Student: The target is a DUF2188 domain-containing protein from Aquirufa: MTKKSNHVVPTLSGGWSVKKLGTSKAIRNFDSQEKAIEYGQKLSQNQKTDFYIHKKNGMVQNKYSFSTNK

The starting antibody Fv, numbered sequentially along each chain, is: VH: EVQLVESGAEVKKPGSSVKVSCKASGGTFRNSAISWVRQAPGQGLEWMGRIILIPDDIRYAQKFQGRVTITADESTSTAYMELSSLRSEDTAVYYCARSPWFLPDELDEYWGQGTTVTVSS VL: QSALTQPASVSGSLGQSVTISCTGTSSDVGKGDYVSWYQQHPGKAPNLMIYDDDRASGVSNRFSGSKSGNTASLTISGLQAEDEADYYCSSEADDDTDVFGGGTKLTVL

Modelled complex:
Amino acid sequence: MTKKSNHVVPTLSGGWSVKKLGTSKAIRNFDSQEKAIEYGQKLSQNQKTDFYIHKKNGMVQNKYSFSTNK
Amino acid sequence: EVQLVESGAEVKKPGSSVKVSCKASGGTFRNSAISWVRQAPGQGLEWMGRIILIPDDIRYAQKFQGRVTITADESTSTAYMELSSLRSEDTAVYYCARSPWFLPDELDEYWGQGTTVTVSS
Amino acid sequence: QSALTQPASVSGSLGQSVTISCTGTSSDVGKGDYVSWYQQHPGKAPNLMIYDDDRASGVSNRFSGSKSGNTASLTISGLQAEDEADYYCSSEADDDTDVFGGGTKLTVL
Repeated sequence: MTKKSNHVVPTLSGGWSVKKLGTSKAIRNFDSQEKAIEYGQKLSQNQKTDFYIHKKNGMVQNKYSFSTNK
Repeated sequence: EVQLVESGAEVKKPGSSVKVSCKASGGTFRNSAISWVRQAPGQGLEWMGRIILIPDDIRYAQKFQGRVTITADESTSTAYMELSSLRSEDTAVYYCARSPWFLPDELDEYWGQGTTVTVSS
Repeated sequence: QSALTQPASVSGSLGQSVTISCTGTSSDVGKGDYVSWYQQHPGKAPNLMIYDDDRASGVSNRFSGSKSGNTASLTISGLQAEDEADYYCSSEADDDTDVFGGGTKLTVL
């Protein structure tokens, strides 16, 4: 069973969202990428899934794996 | 405005393959999720798979694993679905759907007009 | 294989309310964060009505979605003739794919 990853992505309003892969609805919105990263990393550690950080242009900045599947 | 235009109807023989195209316009293609859904005559909707370009992620329904291939060409804003080893039960209308993923999209989900594929012996 | 179960048909009179249910196994509906509802008129592509508990743009407030446990519900109030259509729910499956319910034909009497 493959869990969907969590992502920190930019928003049209200039803020940041934490979203599950491919969904349009945010789990939570933030004014800064730093706060979104803090939340999204903790969430992904608890869920034991991959965690992606995106740049303002949408491209992937970083990927972290917290999966128990090594 | 986002539009999805699918390729034309196809008539195929059993054992052959079909490749349906889905050209997107009026929105950001790279930041979208493109799904493929089919509907046999008189039947319900059946999810086939989805491609996400950022990050690269492709998922297939287990029923179609090994027979379906979904690809995309960013330069033409076009997604493709290829179904191989066709059987009569693959006769259906094949839809593509584009869902917002992130930037610049708080837009709604859009569907192509459907491509009728008829598999007859 | 996970499945979403919908009643095959429901009916209601003009002006009344109806509710269409969508029940999964404990791993489908209870695990999926989002249940979507689609409307399909004959010969047309499906149209997204509800994503989780949000209405898609342009969708009347007569349509609402809710979820409790393993059951999601679409409620249509103030039934109108144009509401007569097929309705599908959709959710995530355990294997990180999506699944549709079998569909419900709504008849407006």

Tutor: Every structure and effect here is a computed prediction, with nothing measured in a lab.

Student: Heavy Trp101 touches target His7, Leu21 and Gly22, and its backbone hydrogen-bonds to Lys19. Tell me plainly whether leucine in its place helps or harms binding.

Tutor: Harms, by prediction. No reliable pose emerges, suggesting this patch needs the broad indole ring.

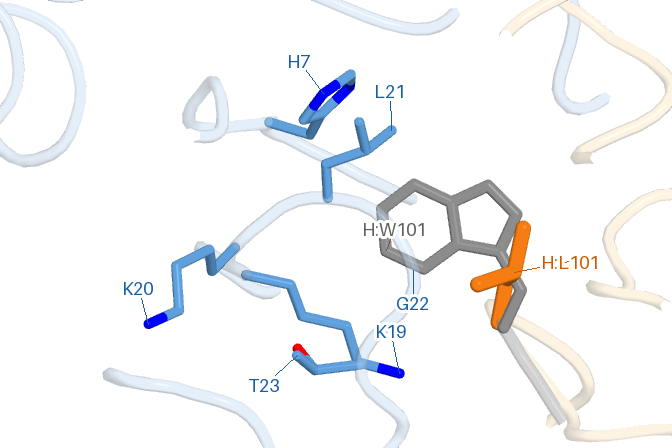
Leucine (orange) in place of heavy Trp101 (gray), with target His7, Lys19 and Leu21 (blue). The close-ups each come from a single predicted structure, whose polar contacts are dashed; the discussion ignores those that don't recur across predictions.

Student: Heavy Pro55 meets target His7, Leu21 and Tyr52; heavy Pro104 meets target Leu12. Any binding penalty from phenylalanine in place of both?

Tutor: Yes, a large predicted penalty. The binder's placement becomes uncertain, and neither replacement can be blamed alone.

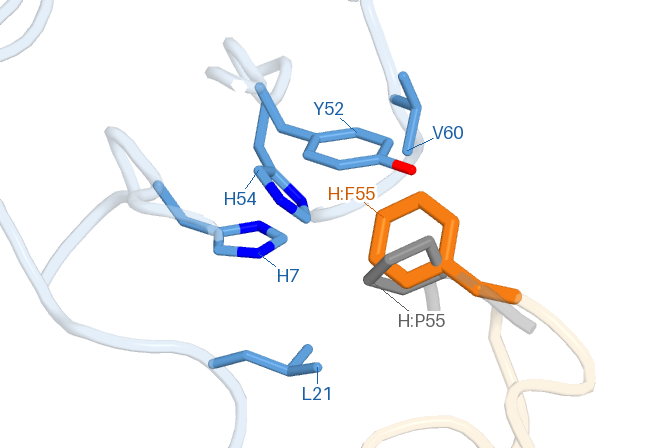
Phenylalanine in place of heavy Pro55, with target His7, Leu21 and Tyr52.

Student: What's the effect of tyrosine in place of heavy Leu103, which lies against target Pro10 and Leu12?

Tutor: Positive, as modelled; this mutant becomes the incumbent. Tyrosine adds target Thr11, while heavy Pro104 gains target Val9, Lys19 and Ala26. The loop may sit more snugly.

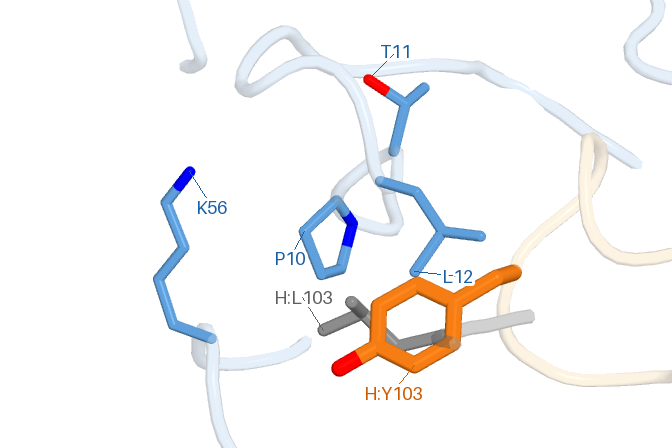
Tyrosine in place of heavy Leu103, with target Pro10, Thr11 and Leu12.

Student: Light Glu92 forms a salt bridge with target Lys4. Does glutamine in its place help or harm?

Tutor: Neither, really, in the prediction, so the incumbent stays. Glutamine hydrogen-bonds to that lysine, apparently an adequate substitute for the charge.

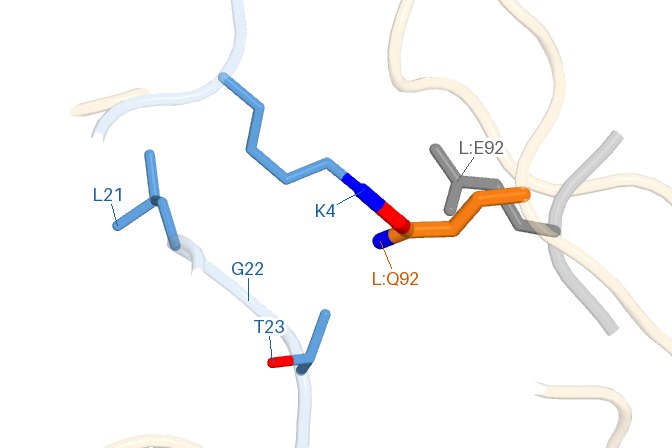
Glutamine in place of light Glu92, with target Lys4.

Student: Heavy Asn31 grazes target Asn57 and Gly58. Light Tyr51 touches target Ser24 and Lys25, hydrogen-bonding to the serine's backbone. Any penalty from tyrosine in place of Asn31 plus lysine in place of Tyr51?

Tutor: Yes, a computed penalty. The new tyrosine presses against both neighbours and bonds to target Asn57's backbone, but the lysine keeps only its Ser24 packing. Positive charge near target Lys25 may hurt, though the replacements aren't separated.

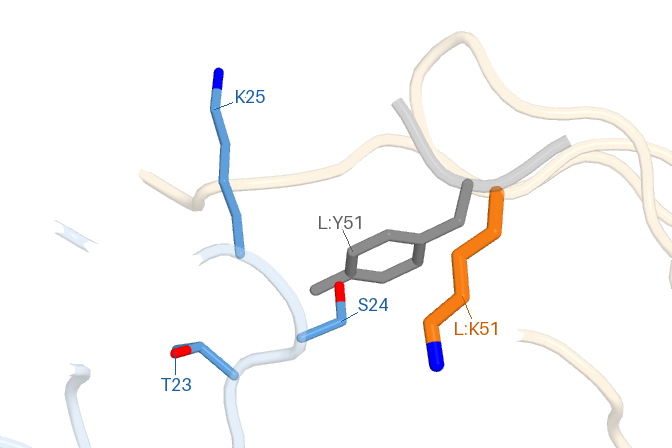
Lysine in place of light Tyr51, with target Ser24 and Lys25.

Student: Heavy Asp57 touches target Leu21, which heavy Trp101 covers along with target His7, Lys19 and Gly22. What's the effect of leucine in place of Asp57 and phenylalanine in place of Trp101?

Tutor: Strongly negative, as predicted, with no dependable pose. Shrinking the ring could be responsible, but so could removing the aspartate.

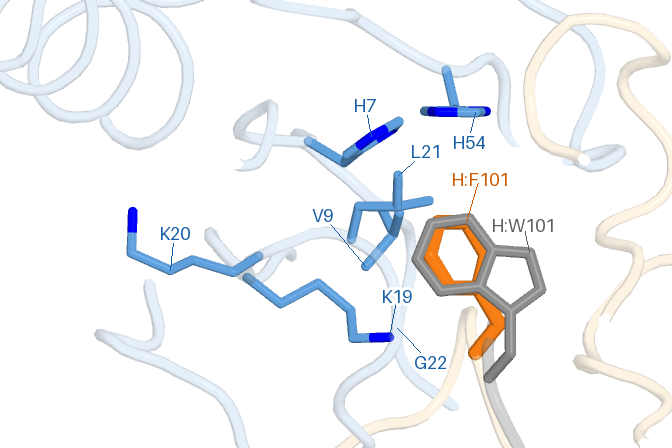
Phenylalanine in place of heavy Trp101, with target His7, Lys19 and Leu21.

Student: Heavy Pro55 still meets target His7, Leu21 and Tyr52, and heavy Pro104 meets target Val9, Lys19 and Ala26. Does valine in place of Pro55 with tyrosine in place of Pro104 help or harm?

Tutor: Harms, by computation. Valine retains only target Tyr52, while tyrosine touches target Lys25 and Ala26. Lost proline packing at either site may explain it.

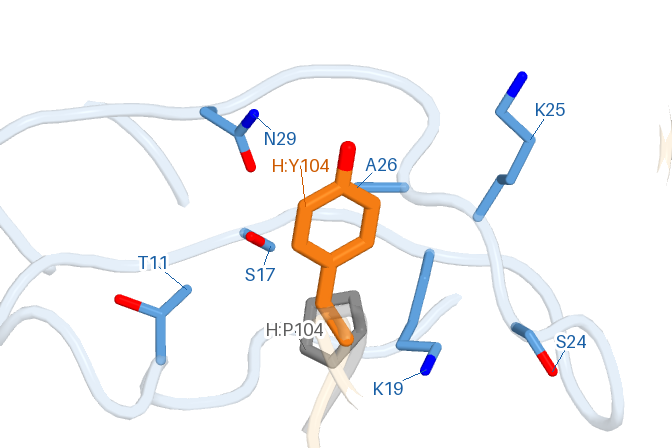
Tyrosine in place of heavy Pro104, with target Lys19, Lys25 and Ala26.

Student: Any penalty from just phenylalanine in place of heavy Pro104, beside target Val9, Lys19 and Ala26?

Tutor: None; it's a predicted bonus, and the new incumbent. Phenylalanine rests on target Ser24 instead. Heavy Trp101 gains target Val9, and light Asp33 pairs with target Lys20, so the benefit may be indirect. This also casts suspicion on heavy position 55 in the double phenylalanine mutant.

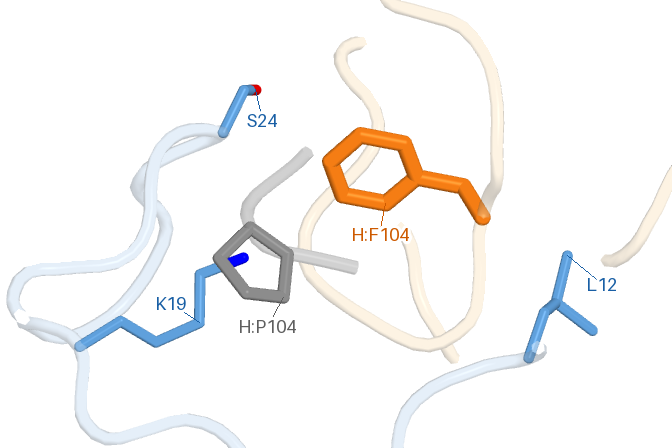
Phenylalanine in place of heavy Pro104, with target Leu12, Lys19 and Ser24.

Student: What's the effect of asparagine in place of light Asp54, which salt-bridges to target Lys25?

Tutor: Sharply negative for expected binding. Asparagine only brushes the lysine. Since the shape hardly changes, the negative charge is probably what matters.

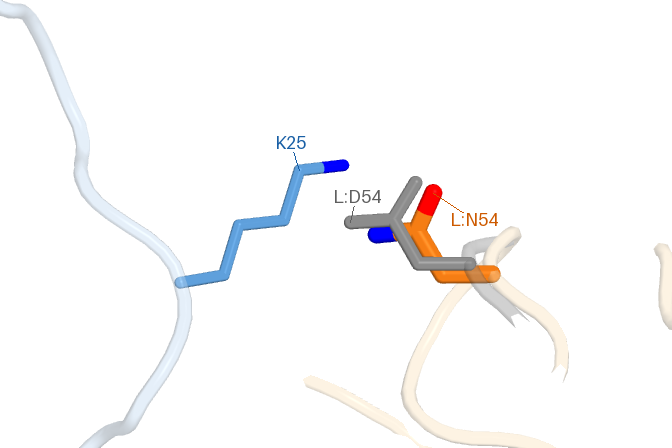
Asparagine in place of light Asp54, with target Lys25.

Student: Heavy Ile54 leans on target Met59. Tell me whether tryptophan in its place helps or harms.

Tutor: Harms greatly, as modelled. No convincing pose remains; perhaps the ring is too bulky for this hydrophobic contact.

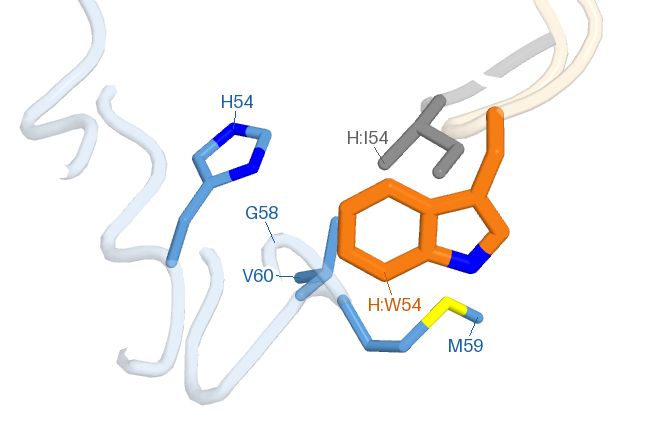
Tryptophan in place of heavy Ile54, with target Gly58 and Met59.

Student: Heavy Arg30 skims target Met59, and heavy Pro55 sits against target His7, Leu21 and Tyr52. Any penalty from histidine in place of Arg30 and alanine in place of Pro55?

Tutor: Yes, a large computed one, leaving the pose unclear. Every mutant lacking this proline has suffered, so its rigid ring may shape the loop, although each carries a second replacement.

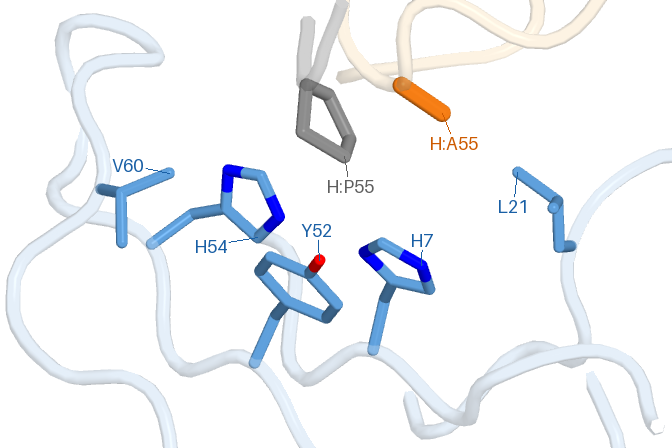
Alanine in place of heavy Pro55, with target His7, Leu21 and Tyr52.

Student: What's the effect of tyrosine in place of heavy Leu107, which hardly reaches target Ser24?

Tutor: Negative, by prediction. Tyrosine merely grazes target Lys25, and light Tyr34 loses its hydrogen bond to that residue's backbone. Other contacts appear, however, so the cause is unclear.

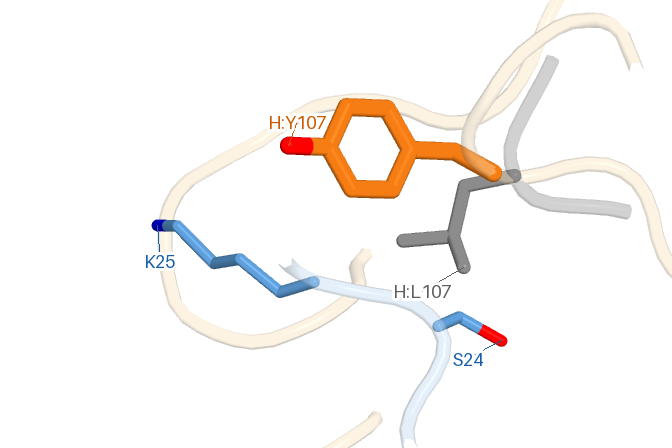
Tyrosine in place of heavy Leu107, with target Ser24 and Lys25.

Student: Light Tyr34 makes that bond and touches target Thr23 and Lys25; heavy Tyr103 covers target Pro10, Thr11 and Leu12. Does phenylalanine in place of Tyr34 with leucine in place of Tyr103 help or harm?

Tutor: Neither, really, as computed; the incumbent stays. Both keep their packing, though the bond goes. Both hydroxyls seem dispensable here, unless opposing effects cancel.

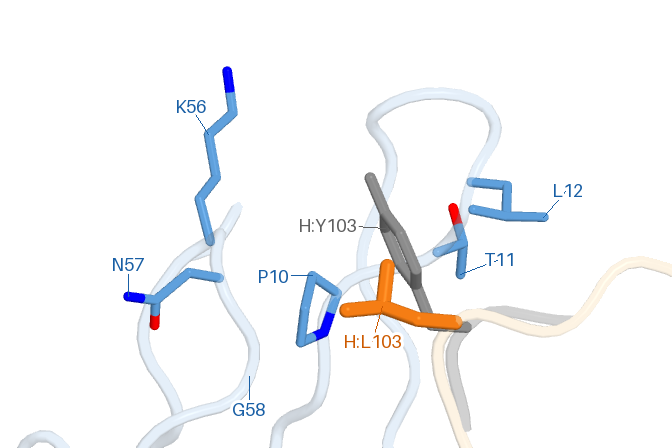
Leucine in place of heavy Tyr103, with target Pro10, Thr11 and Leu12.

Student: Heavy Trp101 now spans target His7, Val9 and Lys19 through Gly22. Any penalty from leucine in its place on this incumbent?

Tutor: Yes, a severe predicted penalty, again without a trustworthy pose. Leucine presumably cannot cover so wide a surface.

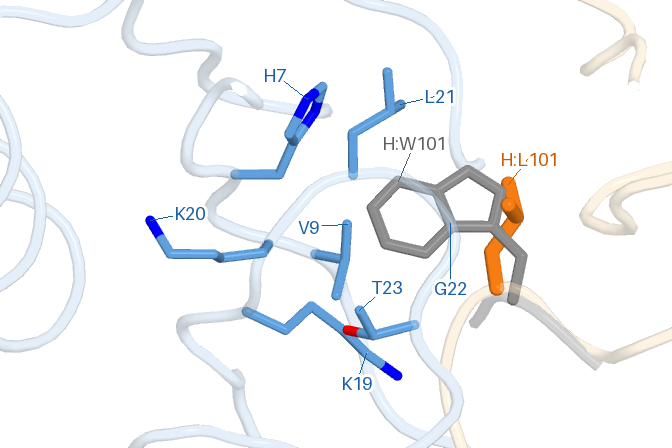
Leucine in place of heavy Trp101, with target His7, Val9 and Leu21.

Student: Heavy Phe102 touches target Val9, Pro10 and Gly58, and heavy Tyr103 touches target Pro10 through Leu12. What's the effect of leucine in place of both?

Tutor: Positive, as modelled, making this the incumbent. Heavy Leu102 meets target Val9 and His54; heavy Leu103 meets target Pro10, Leu12 and Asn57. Smaller hydrophobic side chains may fit better beside heavy Phe104, but neither earns sole credit.

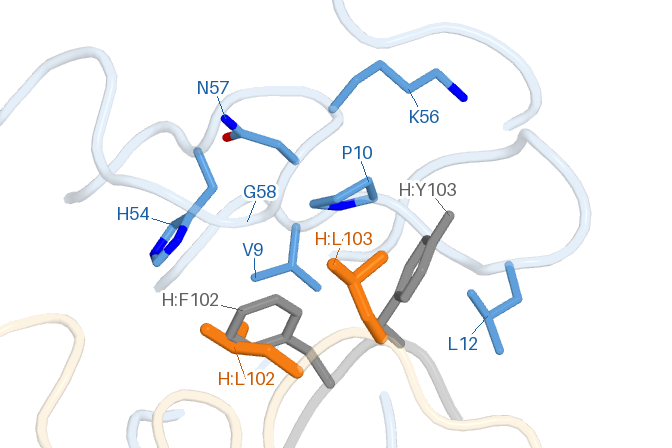
Leucines in place of heavy Phe102 and Tyr103, with target Val9, Pro10, Leu12 and His54.

Student: Heavy Ile52 contacts target Leu21. Does valine in its place help or harm?

Tutor: Harms badly, by prediction. Valine holds no steady contact, the binder shifts, and heavy Leu103 and Phe104 lose contacts. Isoleucine's extra carbon may brace the whole arrangement.

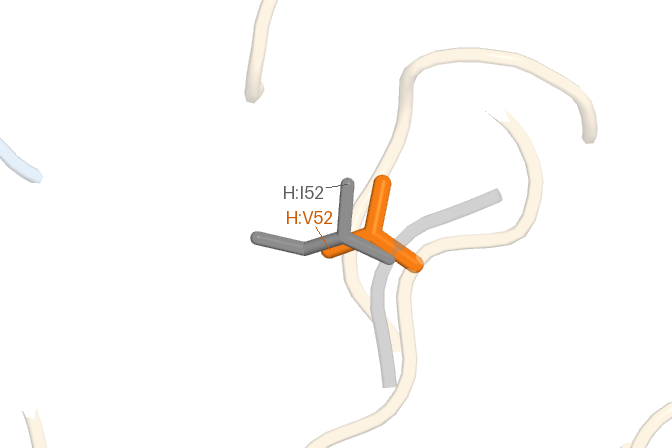
Valine in place of heavy Ile52.

Student: Which design comes out best?

Tutor: The incumbent with leucine in place of heavy Phe102 and phenylalanine in place of heavy Pro104, with heavy position 103 back at its original leucine. It is predicted to bind far better than the start, with a confidently modelled interface: VH: EVQLVESGAEVKKPGSSVKVSCKASGGTFRNSAISWVRQAPGQGLEWMGRIILIPDDIRYAQKFQGRVTITADESTSTAYMELSSLRSEDTAVYYCARSPWLLFDELDEYWGQGTTVTVSS VL: QSALTQPASVSGSLGQSVTISCTGTSSDVGKGDYVSWYQQHPGKAPNLMIYDDDRASGVSNRFSGSKSGNTASLTISGLQAEDEADYYCSSEADDDTDVFGGGTKLTVL

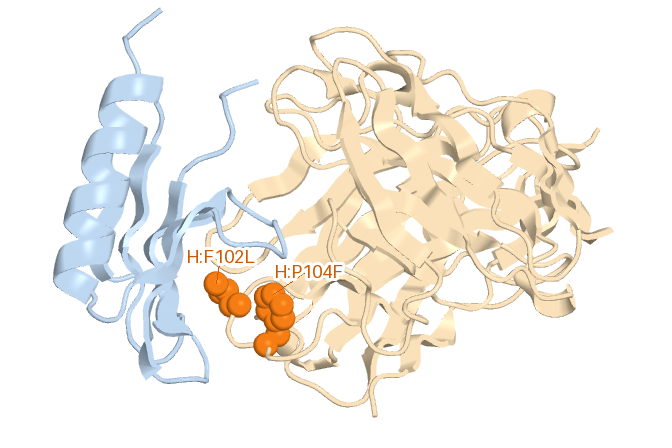
The final complex, with the target pale blue, the binder pale orange and side chains differing from the start as orange spheres.

Student: So what does this target want?

Tutor: The predictions favor a closely fitted hydrophobic centre: broad heavy Trp101 over target His7 and Lys19 through Gly22, heavy Ile52 and probably Pro55 against target Leu21, and heavy Ile54 on target Met59. The adjustable stretch is heavy 102 to 104, where two leucines and a phenylalanine fare best.

They also favor acidic partners for target Lys25, supplied by light Asp52, Asp53 and Asp54, whereas a neutral polar group seems enough at light 92. They argue against shrinking heavy Trp101 or Ile52, enlarging heavy Ile54 or Leu107, neutralizing light Asp54 and, less certainly, replacing heavy Pro55 or putting positive charge beside target Lys25.